Designing an antibody Fv against a YdhG-like protein

The target is a YdhG-like domain-containing protein from Actinomycetes. Its site spans several strands and their adjoining loops, mixing acidic, basic and nonpolar side chains.

Target sequence: MGDVDKILEKGGALTRQVHELLLELFPDAVLTADDENIGYGTTTGYKGLKFTVAPFSGYVRLGIAGGAALDDPANLMQGTGKVHRHLKVRSAGQLADPALRDLLAAALE

Starting heavy and light chains: VH: QVQLVQSGAEVKKPGASVKVSCKASGYTFTDYAMHWVRQAPGQGLEWMGYINPEDGETNYHQNFKDRVTMTRDTSISTAYMELSRLRSDDTAVYYCARNRSAFSPLGQLDPWGQGTTVTVSS VL: DIVMSQSPSSLSASVGDRVTITCKSSQSVFNEDWGQNSLAWYQQKPGKSPKLLIYWGDSLQSGVPDRFSGSGSGTDFTLTISSLQPEDFATYYCQQGKTPITFGQGTKLEIK

Computed backbone of the complex, before any changes:
Amino acid sequence: MGDVDKILEKGGALTRQVHELLLELFPDAVLTADDENIGYGTTTGYKGLKFTVAPFSGYVRLGIAGGAALDDPANLMQGTGKVHRHLKVRSAGQLADPALRDLLAAALE
Amino acid sequence: QVQLVQSGAEVKKPGASVKVSCKASGYTFTDYAMHWVRQAPGQGLEWMGYINPEDGETNYHQNFKDRVTMTRDTSISTAYMELSRLRSDDTAVYYCARNRSAFSPLGQLDPWGQGTTVTVSS
Amino acid sequence: DIVMSQSPSSLSASVGDRVTITCKSSQSVFNEDWGQNSLAWYQQKPGKSPKLLIYWGDSLQSGVPDRFSGSGSGTDFTLTISSLQPEDFATYYCQQGKTPITFGQGTKLEIK
């Protein structure tokens, strides 16, 4: 069982659903994990990172590298940093929102 | 278990060089930056720099830039710090310490190696 | 370099006491890229390496007892030990994580 699998097991069904959406949009993602996050990037490690996923009580934190520079017409993102953003996924219904898919696709361009 | 194990104590004369090793286990070595921090006897902690083991990029504190070289061997999950032109005030315990997060660039260090005592005396 | 100033430099206390240690930085340690305070607290016992207690200013490291807590933002930070235990007598360091990384001078906590 790899480090990614440990986080998916800890996070349960919602974390798996976020993970599967990211792999749908980013099938060539290089996956890494630390004790808290799965990272999705063009390479291992910090360089090339596009997304992170961390399970929390009641939600999944979906981190978006460089998210501050993206157009966010549906106001989905949170955070106050100059470069990175995140959003909190509390239900599977949020993953069906086409505005979310559009945002995640824009982060990959 | 995540572990950083450093090479043993060294005694050097002024003008010599020392190379300290730090072997990592229990995690993917290339995913985390490795920092080096020293502590002179009875003194506080002094950051020397870090290496990104994935690509070998380094960032050195200006005070050490001309004398320090940080390298790694990814095949044996080992980081190295070499300090040249040693002086008596380089006597210290030298620590390697991993960046806590794989996904943020800087900050908090966990775990630390056990430390390597380097004594510089004539 | 960002200067980190700890107060007090030393402190005597009894088991069971509530202890606070402060750390002030010469500039904000808020990491604007990540939206987090880049501030850590470490415990160090004689002859041992430092141990991380608190990261991002207020987050408790795994395995650290919950009598330790961190608070503050920007330039002013506090480490609190809510009920001092015999194993807590050590030197404590704050550290900011913006390059170049700097540490406070340390606070020695001694048994009274």

All structures and outcomes here are model predictions, and none comes from an experiment. Antibody residues are marked heavy or light and numbered sequentially along each chain. Each variant is compared with its parent, the best design so far.

1. Problem: What happens when CDR-H3 changes heavy Arg100 to His and heavy Phe103 to Tyr? Solution: Predicted binding is far weaker, and the parent stays. The arginine forms a salt bridge with target Glu36, while the phenylalanine nestles among residues including target Ala33, Gly39 and Leu49. Losing charge or burying a hydroxyl could be costly, but the variant cannot be placed reliably enough to tell.

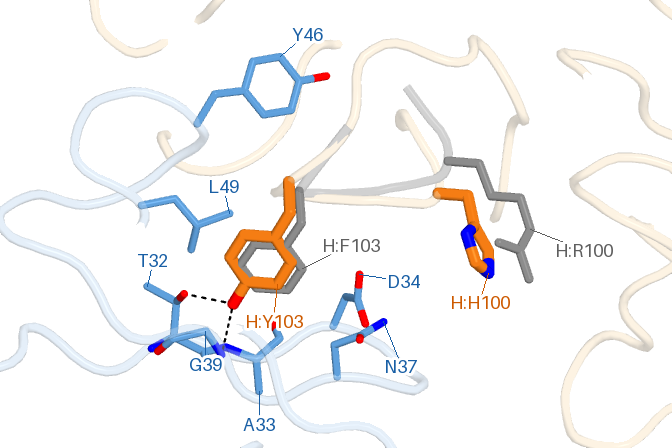
Heavy Arg100 to His and Phe103 to Tyr near target Ala33, Gly39 and Leu49, with old side chains gray, new ones orange and target residues blue. Throughout, dashed lines are the polar contacts of just the one model drawn; some don't hold up in repeat predictions, and the text doesn't count them.

2. Problem: How does heavy Asp55 to Tyr in CDR-H2 fare alongside light Asp33 to Ile in CDR-L1? Solution: The pair is computed to be unfavorable and is dropped. In the parent, heavy Asp55 has no stable partner, whereas light Asp33 rests on target Val83 and pairs backbones with target His84. Isoleucine may disturb that pairing, though the variant's binding geometry is uncertain.

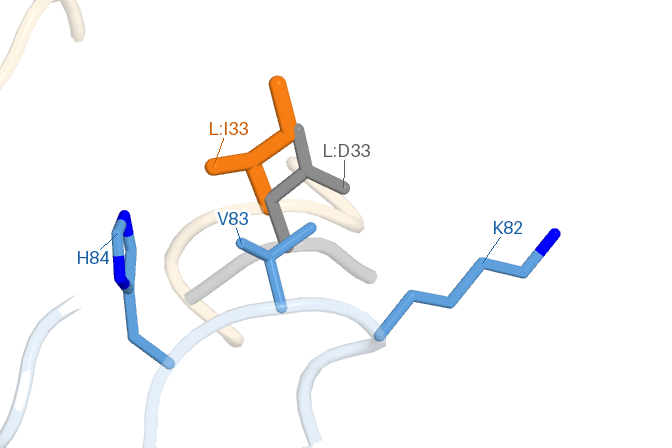
Light Asp33 to Ile beside target Lys82, Val83 and His84.

3. Problem: What follows from heavy Glu54 to Leu in CDR-H2, heavy Arg100 to Glu, and light Asp58 to Ser in CDR-L2? Solution: This variant is predicted to bind more tightly and becomes the parent. The mutated residues do not explain why: heavy Leu54 gives up a hydrogen bond to target Thr44, heavy Glu100 faces target Glu36 with a like charge, and light position 58 remains out of steady contact. The gain may lie elsewhere in CDR-H2, where heavy Asp55 and Glu57 now form salt bridges with target Lys47, and heavy Asn52 hydrogen-bonds to target Tyr46.

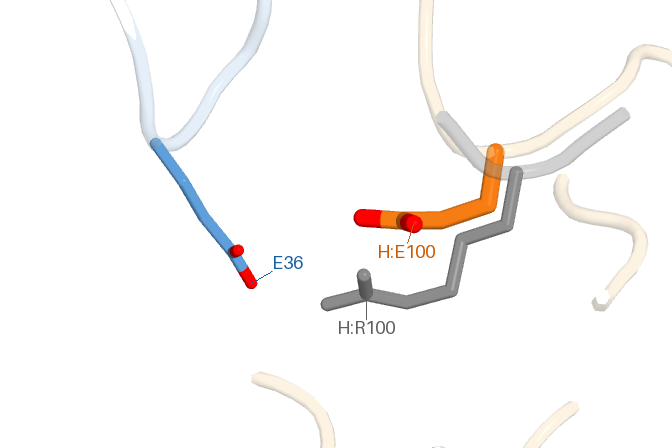
Heavy Arg100 to Glu beside target Glu36.

4. Problem: What is the effect of heavy Pro105 to Ala in CDR-H3 with light Asp33 to Asn? Solution: Predicted binding is much weaker, so neither is kept. The proline lies against target Tyr46, and the aspartate pairs backbones with target His84. Proline's rigidity or aspartate's charge may hold these loops in shape, but no dependable structure of the variant emerges.

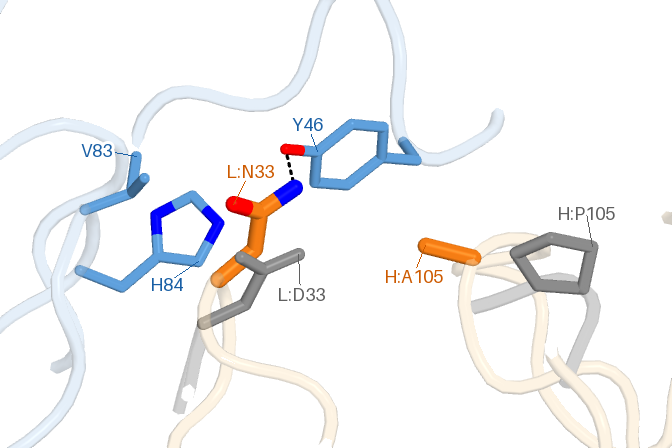
Heavy Pro105 to Ala and light Asp33 to Asn with target Tyr46, Val83 and His84.

5. Problem: How do heavy Asp31 to Pro in CDR-H1, heavy Asp55 to Ser and light Phe30 to Val in CDR-L1 perform together? Solution: The variant is predicted to bind more weakly and is set aside. The proline keeps contact with target Thr32 and adds Thr44, while the valine loses only a glancing touch on target Thr80. Serine cannot maintain the salt bridge to target Lys47, a plausible source of the loss.

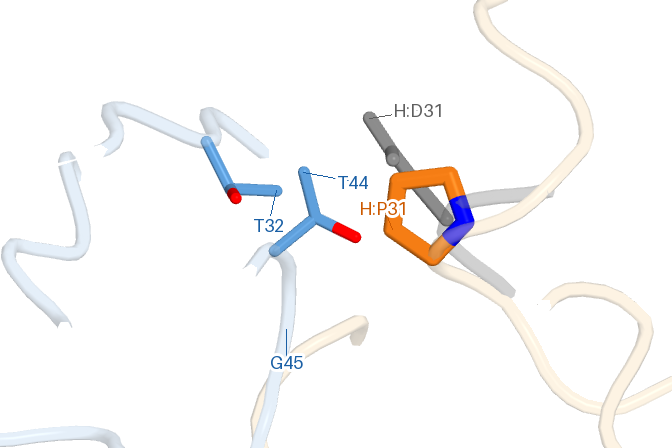
Heavy Asp31 to Pro near target Thr32, Thr44 and Gly45.

6. Problem: What comes of heavy Glu100 to Asn and heavy Ala102 to Thr in CDR-H3, plus light Trp34 to Thr in CDR-L1? Solution: The combination is computed to be unfavorable, and the parent stands. The like charge near target Glu36 disappears, but heavy position 102 lets go of target Asp34, and light Thr34 trades tryptophan's packing on target His84 for a backbone hydrogen bond to target Arg61. The antibody shifts, and CDR-H1 loses packing on target Thr32 and Asp34. These losses probably outweigh the relieved repulsion.

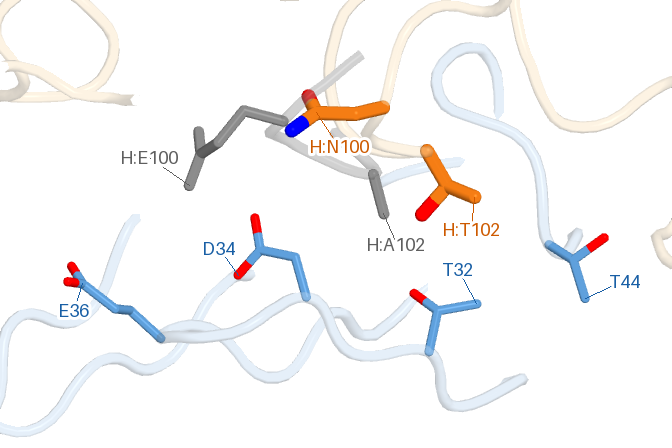
Heavy Glu100 to Asn and Ala102 to Thr with target Thr32, Asp34, Glu36 and Thr44.

7. Problem: What if CDR-L1 changes light Asn31 to Asp and light Gln36 to Arg? Solution: Predicted binding is stronger, and both mutations carry forward. Where glutamine only grazes target Arg61, arginine forms a salt bridge with target Glu36 and leans on target Phe56, apparently offsetting its closeness to the positive Arg61. Light position 31 has no steady contact either way, but light Asp33 and Trp34 gain hydrogen bonds, suggesting a better seated loop.

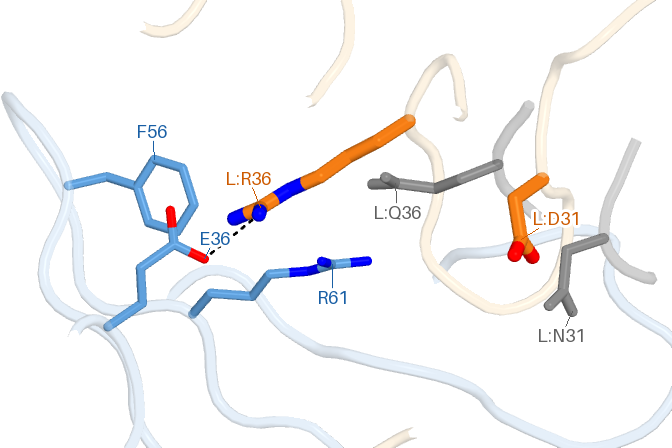
Light Asn31 to Asp and Gln36 to Arg with target Glu36, Phe56 and Arg61.

8. Problem: How does the design respond to heavy Ser101 to Arg in CDR-H3 and light Asp33 to Leu? Solution: It is predicted to bind far more weakly, and both are discarded. Arginine exchanges a hydrogen bond to target Asp34 for packing there and a salt bridge to target Asp35. Leucine finds nonpolar partners such as target Leu49 and Ile64 as the antibody moves, but loses aspartate's hydrogen bonds to the backbone of target Lys82, Val83 and His84. The new packing seems a poor substitute for that network.

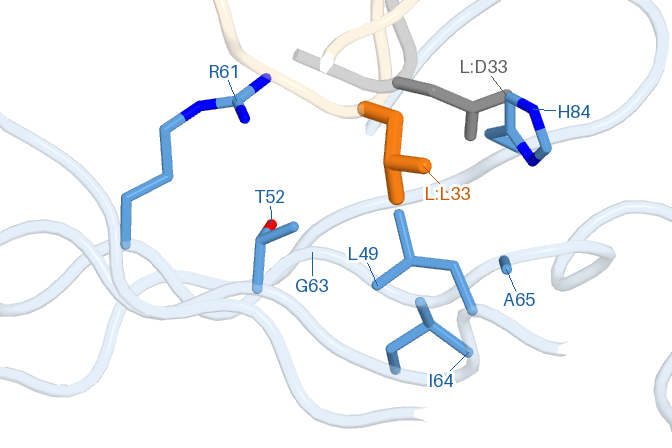
Light Asp33 to Leu near target Leu49, Ile64 and His84, with the parent overlaid on the new pose.

9. Problem: What results from heavy Ala33 to Trp in CDR-H1 with light Trp34 to Ala? Solution: Predicted binding is weaker, leaving the parent in place. The new tryptophan lies against target Tyr46, which alanine hardly reaches, but heavy Asn52 loses its hydrogen bond there. Light Ala34 gives up both the packing on target His84 and the bond to target Arg61. Crowding at one position or lost surface at the other could be responsible.

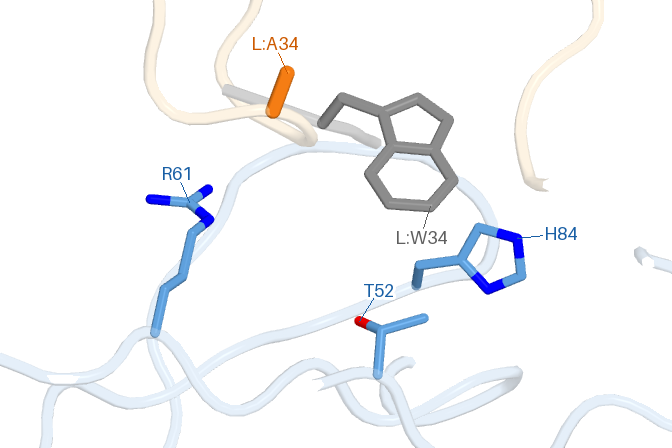
Light Trp34 to Ala near target Thr52, Arg61 and His84.

10. Problem: What do heavy Glu57 to Asp in CDR-H2 and heavy Pro105 to Leu do? Solution: Together they are computed to be unfavorable and are not kept. Leucine still meets target Tyr46, as proline does. Aspartate retains the charge but loses the salt bridge to target Lys47, probably because it is one carbon shorter. Heavy Asn52 also parts from target Tyr46.

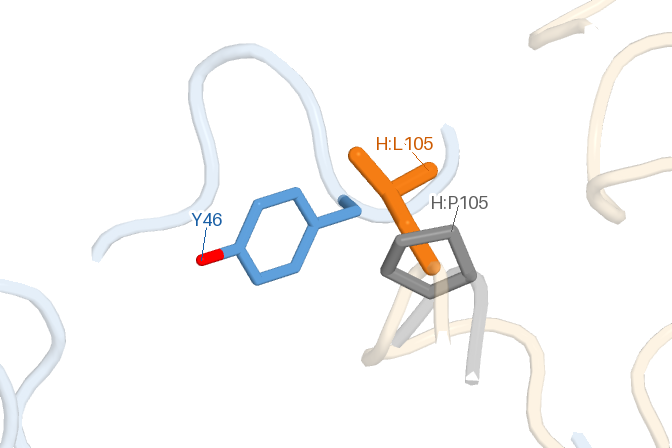
Heavy Pro105 to Leu beside target Tyr46.

11. Problem: How does a variant with heavy Ala33 to Asn and heavy Glu100 to Arg compare? Solution: It is predicted to bind more tightly and takes over as parent. Asparagine turns a faint contact with target Tyr46 into packing and a hydrogen bond. The restored arginine replaces a like charge near target Asp35 with a salt bridge. Both changes suit their partners, so neither can take sole credit.

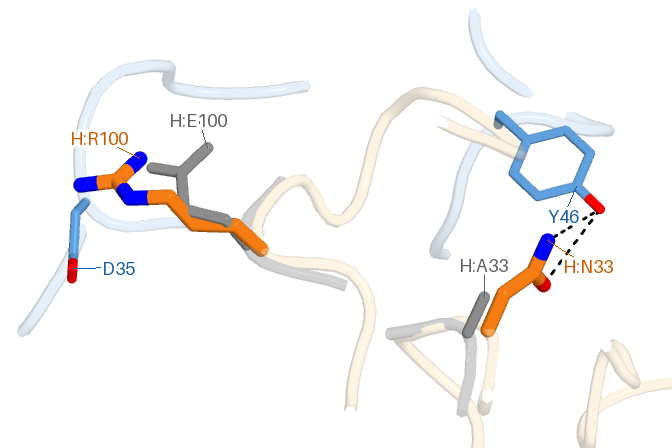
Heavy Ala33 to Asn and Glu100 to Arg with target Asp35 and Tyr46.

12. Problem: What about heavy Ser101 to Glu with light Asp33 to Thr? Solution: Predicted binding is far weaker, and the parent remains. The serine skims target Asp34, so glutamate might be repelled there. Threonine may also fail to reproduce aspartate's bonds to the backbone of target Lys82 through His84. Without a reliable pose, both ideas are tentative.

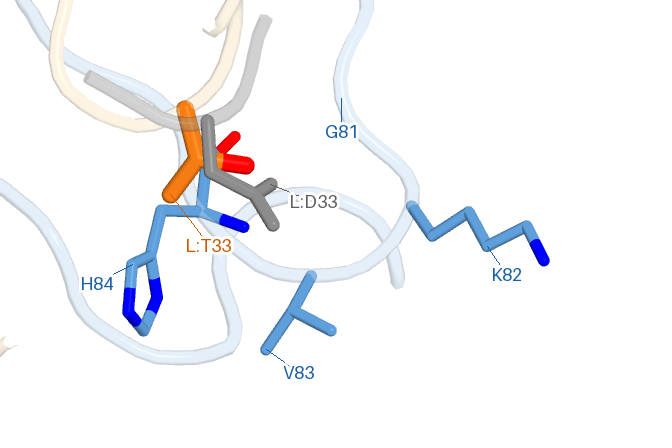
Light Asp33 to Thr near target Gly81 through His84, with the variant overlaid on the parent's pose.

13. Problem: Where do heavy Asp31 to His and, in CDR-L3, light Pro100 to Ser lead? Solution: The pair is computed to be favorable and is carried forward. Histidine replaces a hydrogen bond to target Thr44 with packing against both Thr32 and Thr44, and its ring may cover these threonines better. Light position 100 has no lasting target contact before or after, so any contribution is probably indirect.

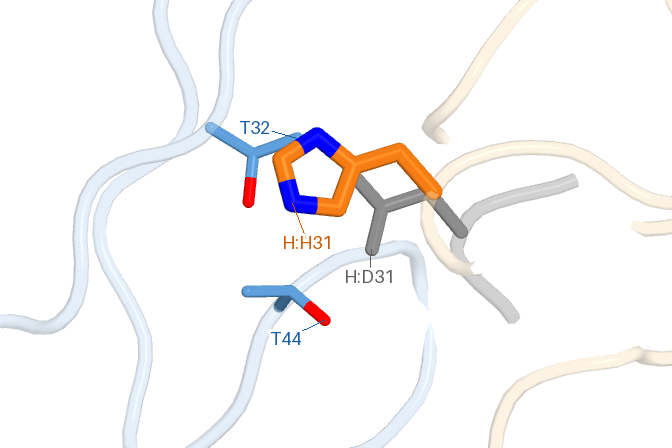
Heavy Asp31 to His beside target Thr32 and Thr44.

14. Problem: What happens when heavy Ser101 to Arg accompanies light Asp33 to Ser? Solution: The variant is predicted to bind more weakly and is dropped. Heavy position 101 only brushes target Asp34 either way, while heavy Arg100 switches from target Asp35 to Glu36. Light Ser33 keeps a backbone bond to target His84 but loses the hydrogen bonds to target Lys82 and Val83, which plausibly loosens the loop's hold.

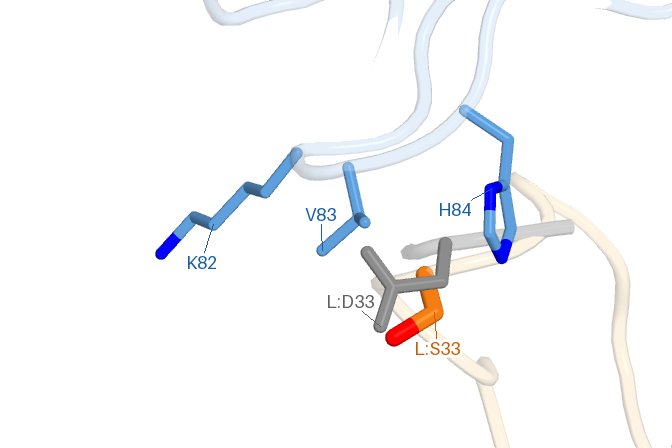
Light Asp33 to Ser near target Lys82, Val83 and His84, with the parent overlaid on the new pose.

15. Problem: What is the result of heavy His31 to Leu, heavy Ser101 to Phe and light Arg36 to Asn? Solution: The set is computed to be strongly unfavorable, so the parent is retained. Leucine preserves the packing on target Thr32 and Thr44. Target Glu36, however, loses its salt bridge to light Arg36 and meets a phenylalanine instead, likely a poor exchange for a carboxylate.

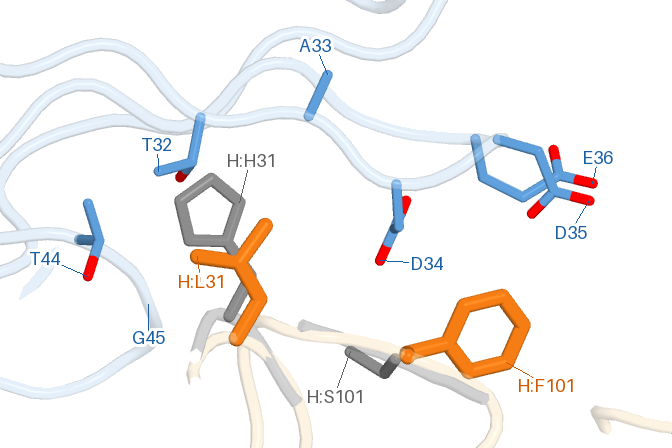
Heavy His31 to Leu and Ser101 to Phe near target Thr32, Asp34, Glu36 and Thr44.

16. Problem: How do heavy Phe103 to Lys, light Glu32 to Leu in CDR-L1 and light Asp33 to Tyr affect the design? Solution: Predicted binding is much weaker, and none is adopted. In the parent, the phenylalanine fits among target Ala33, Ile38 and Leu49, while the two light residues bond to the backbone of target Gly81 through His84. Burying a lysine or crowding that loop could hurt, though the variant's placement is too uncertain to say.

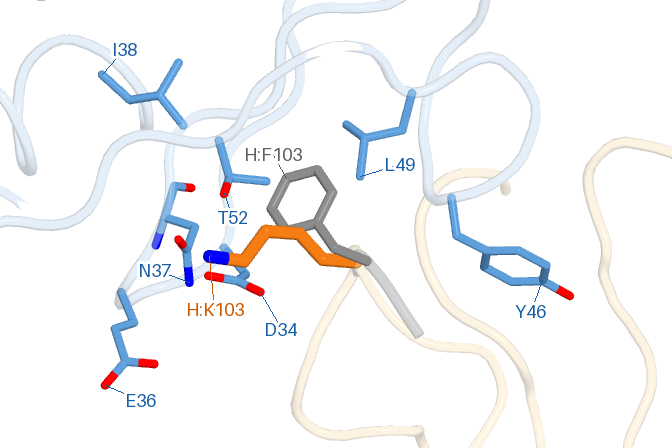
Heavy Phe103 to Lys near target Asp34, Ile38 and Leu49, with the variant overlaid on the parent's pose.

The best design is variant 13, whose predicted binding is far stronger than the start's and whose interface is confidently modelled. It carries heavy Asp31 to His, Ala33 to Asn and Glu54 to Leu, with light Asn31 to Asp, Gln36 to Arg, Asp58 to Ser and Pro100 to Ser.

Final sequences: VH: QVQLVQSGAEVKKPGASVKVSCKASGYTFTHYNMHWVRQAPGQGLEWMGYINPLDGETNYHQNFKDRVTMTRDTSISTAYMELSRLRSDDTAVYYCARNRSAFSPLGQLDPWGQGTTVTVSS VL: DIVMSQSPSSLSASVGDRVTITCKSSQSVFDEDWGRNSLAWYQQKPGKSPKLLIYWGSSLQSGVPDRFSGSGSGTDFTLTISSLQPEDFATYYCQQGKTSITFGQGTKLEIK

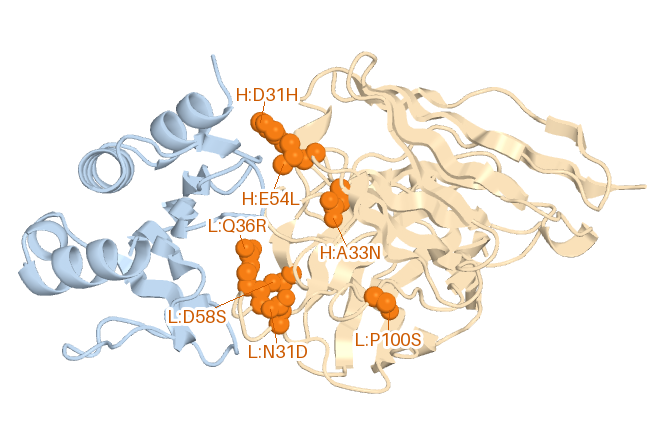
The final complex, with the target pale blue, the antibody pale orange and side chains that differ from the start as orange spheres.

Because mutations always come in groups, the lessons for single positions are inferences. The predictions favor an aromatic anchor, heavy Phe103, near target Ile38 and Leu49, and a short acid, light Asp33, along the backbone of target Lys82 through His84, with light Trp34 covering His84. They also favor matched charges: heavy Arg100 for target Asp35, light Arg36 for target Glu36, and heavy Asp55 and Glu57 for target Lys47. Target Tyr46 is suited by hydrogen bonds from heavy Asn33 and Asn52 and packing from heavy Pro105, while heavy His31 covers target Thr32 and Thr44.

The predictions argue against making heavy Phe103 more polar, shortening or neutralizing the salt-bridging side chains, and enlarging heavy Ser101 or Ala102. Most consistently, every variant that replaces light Asp33 is predicted to bind more weakly.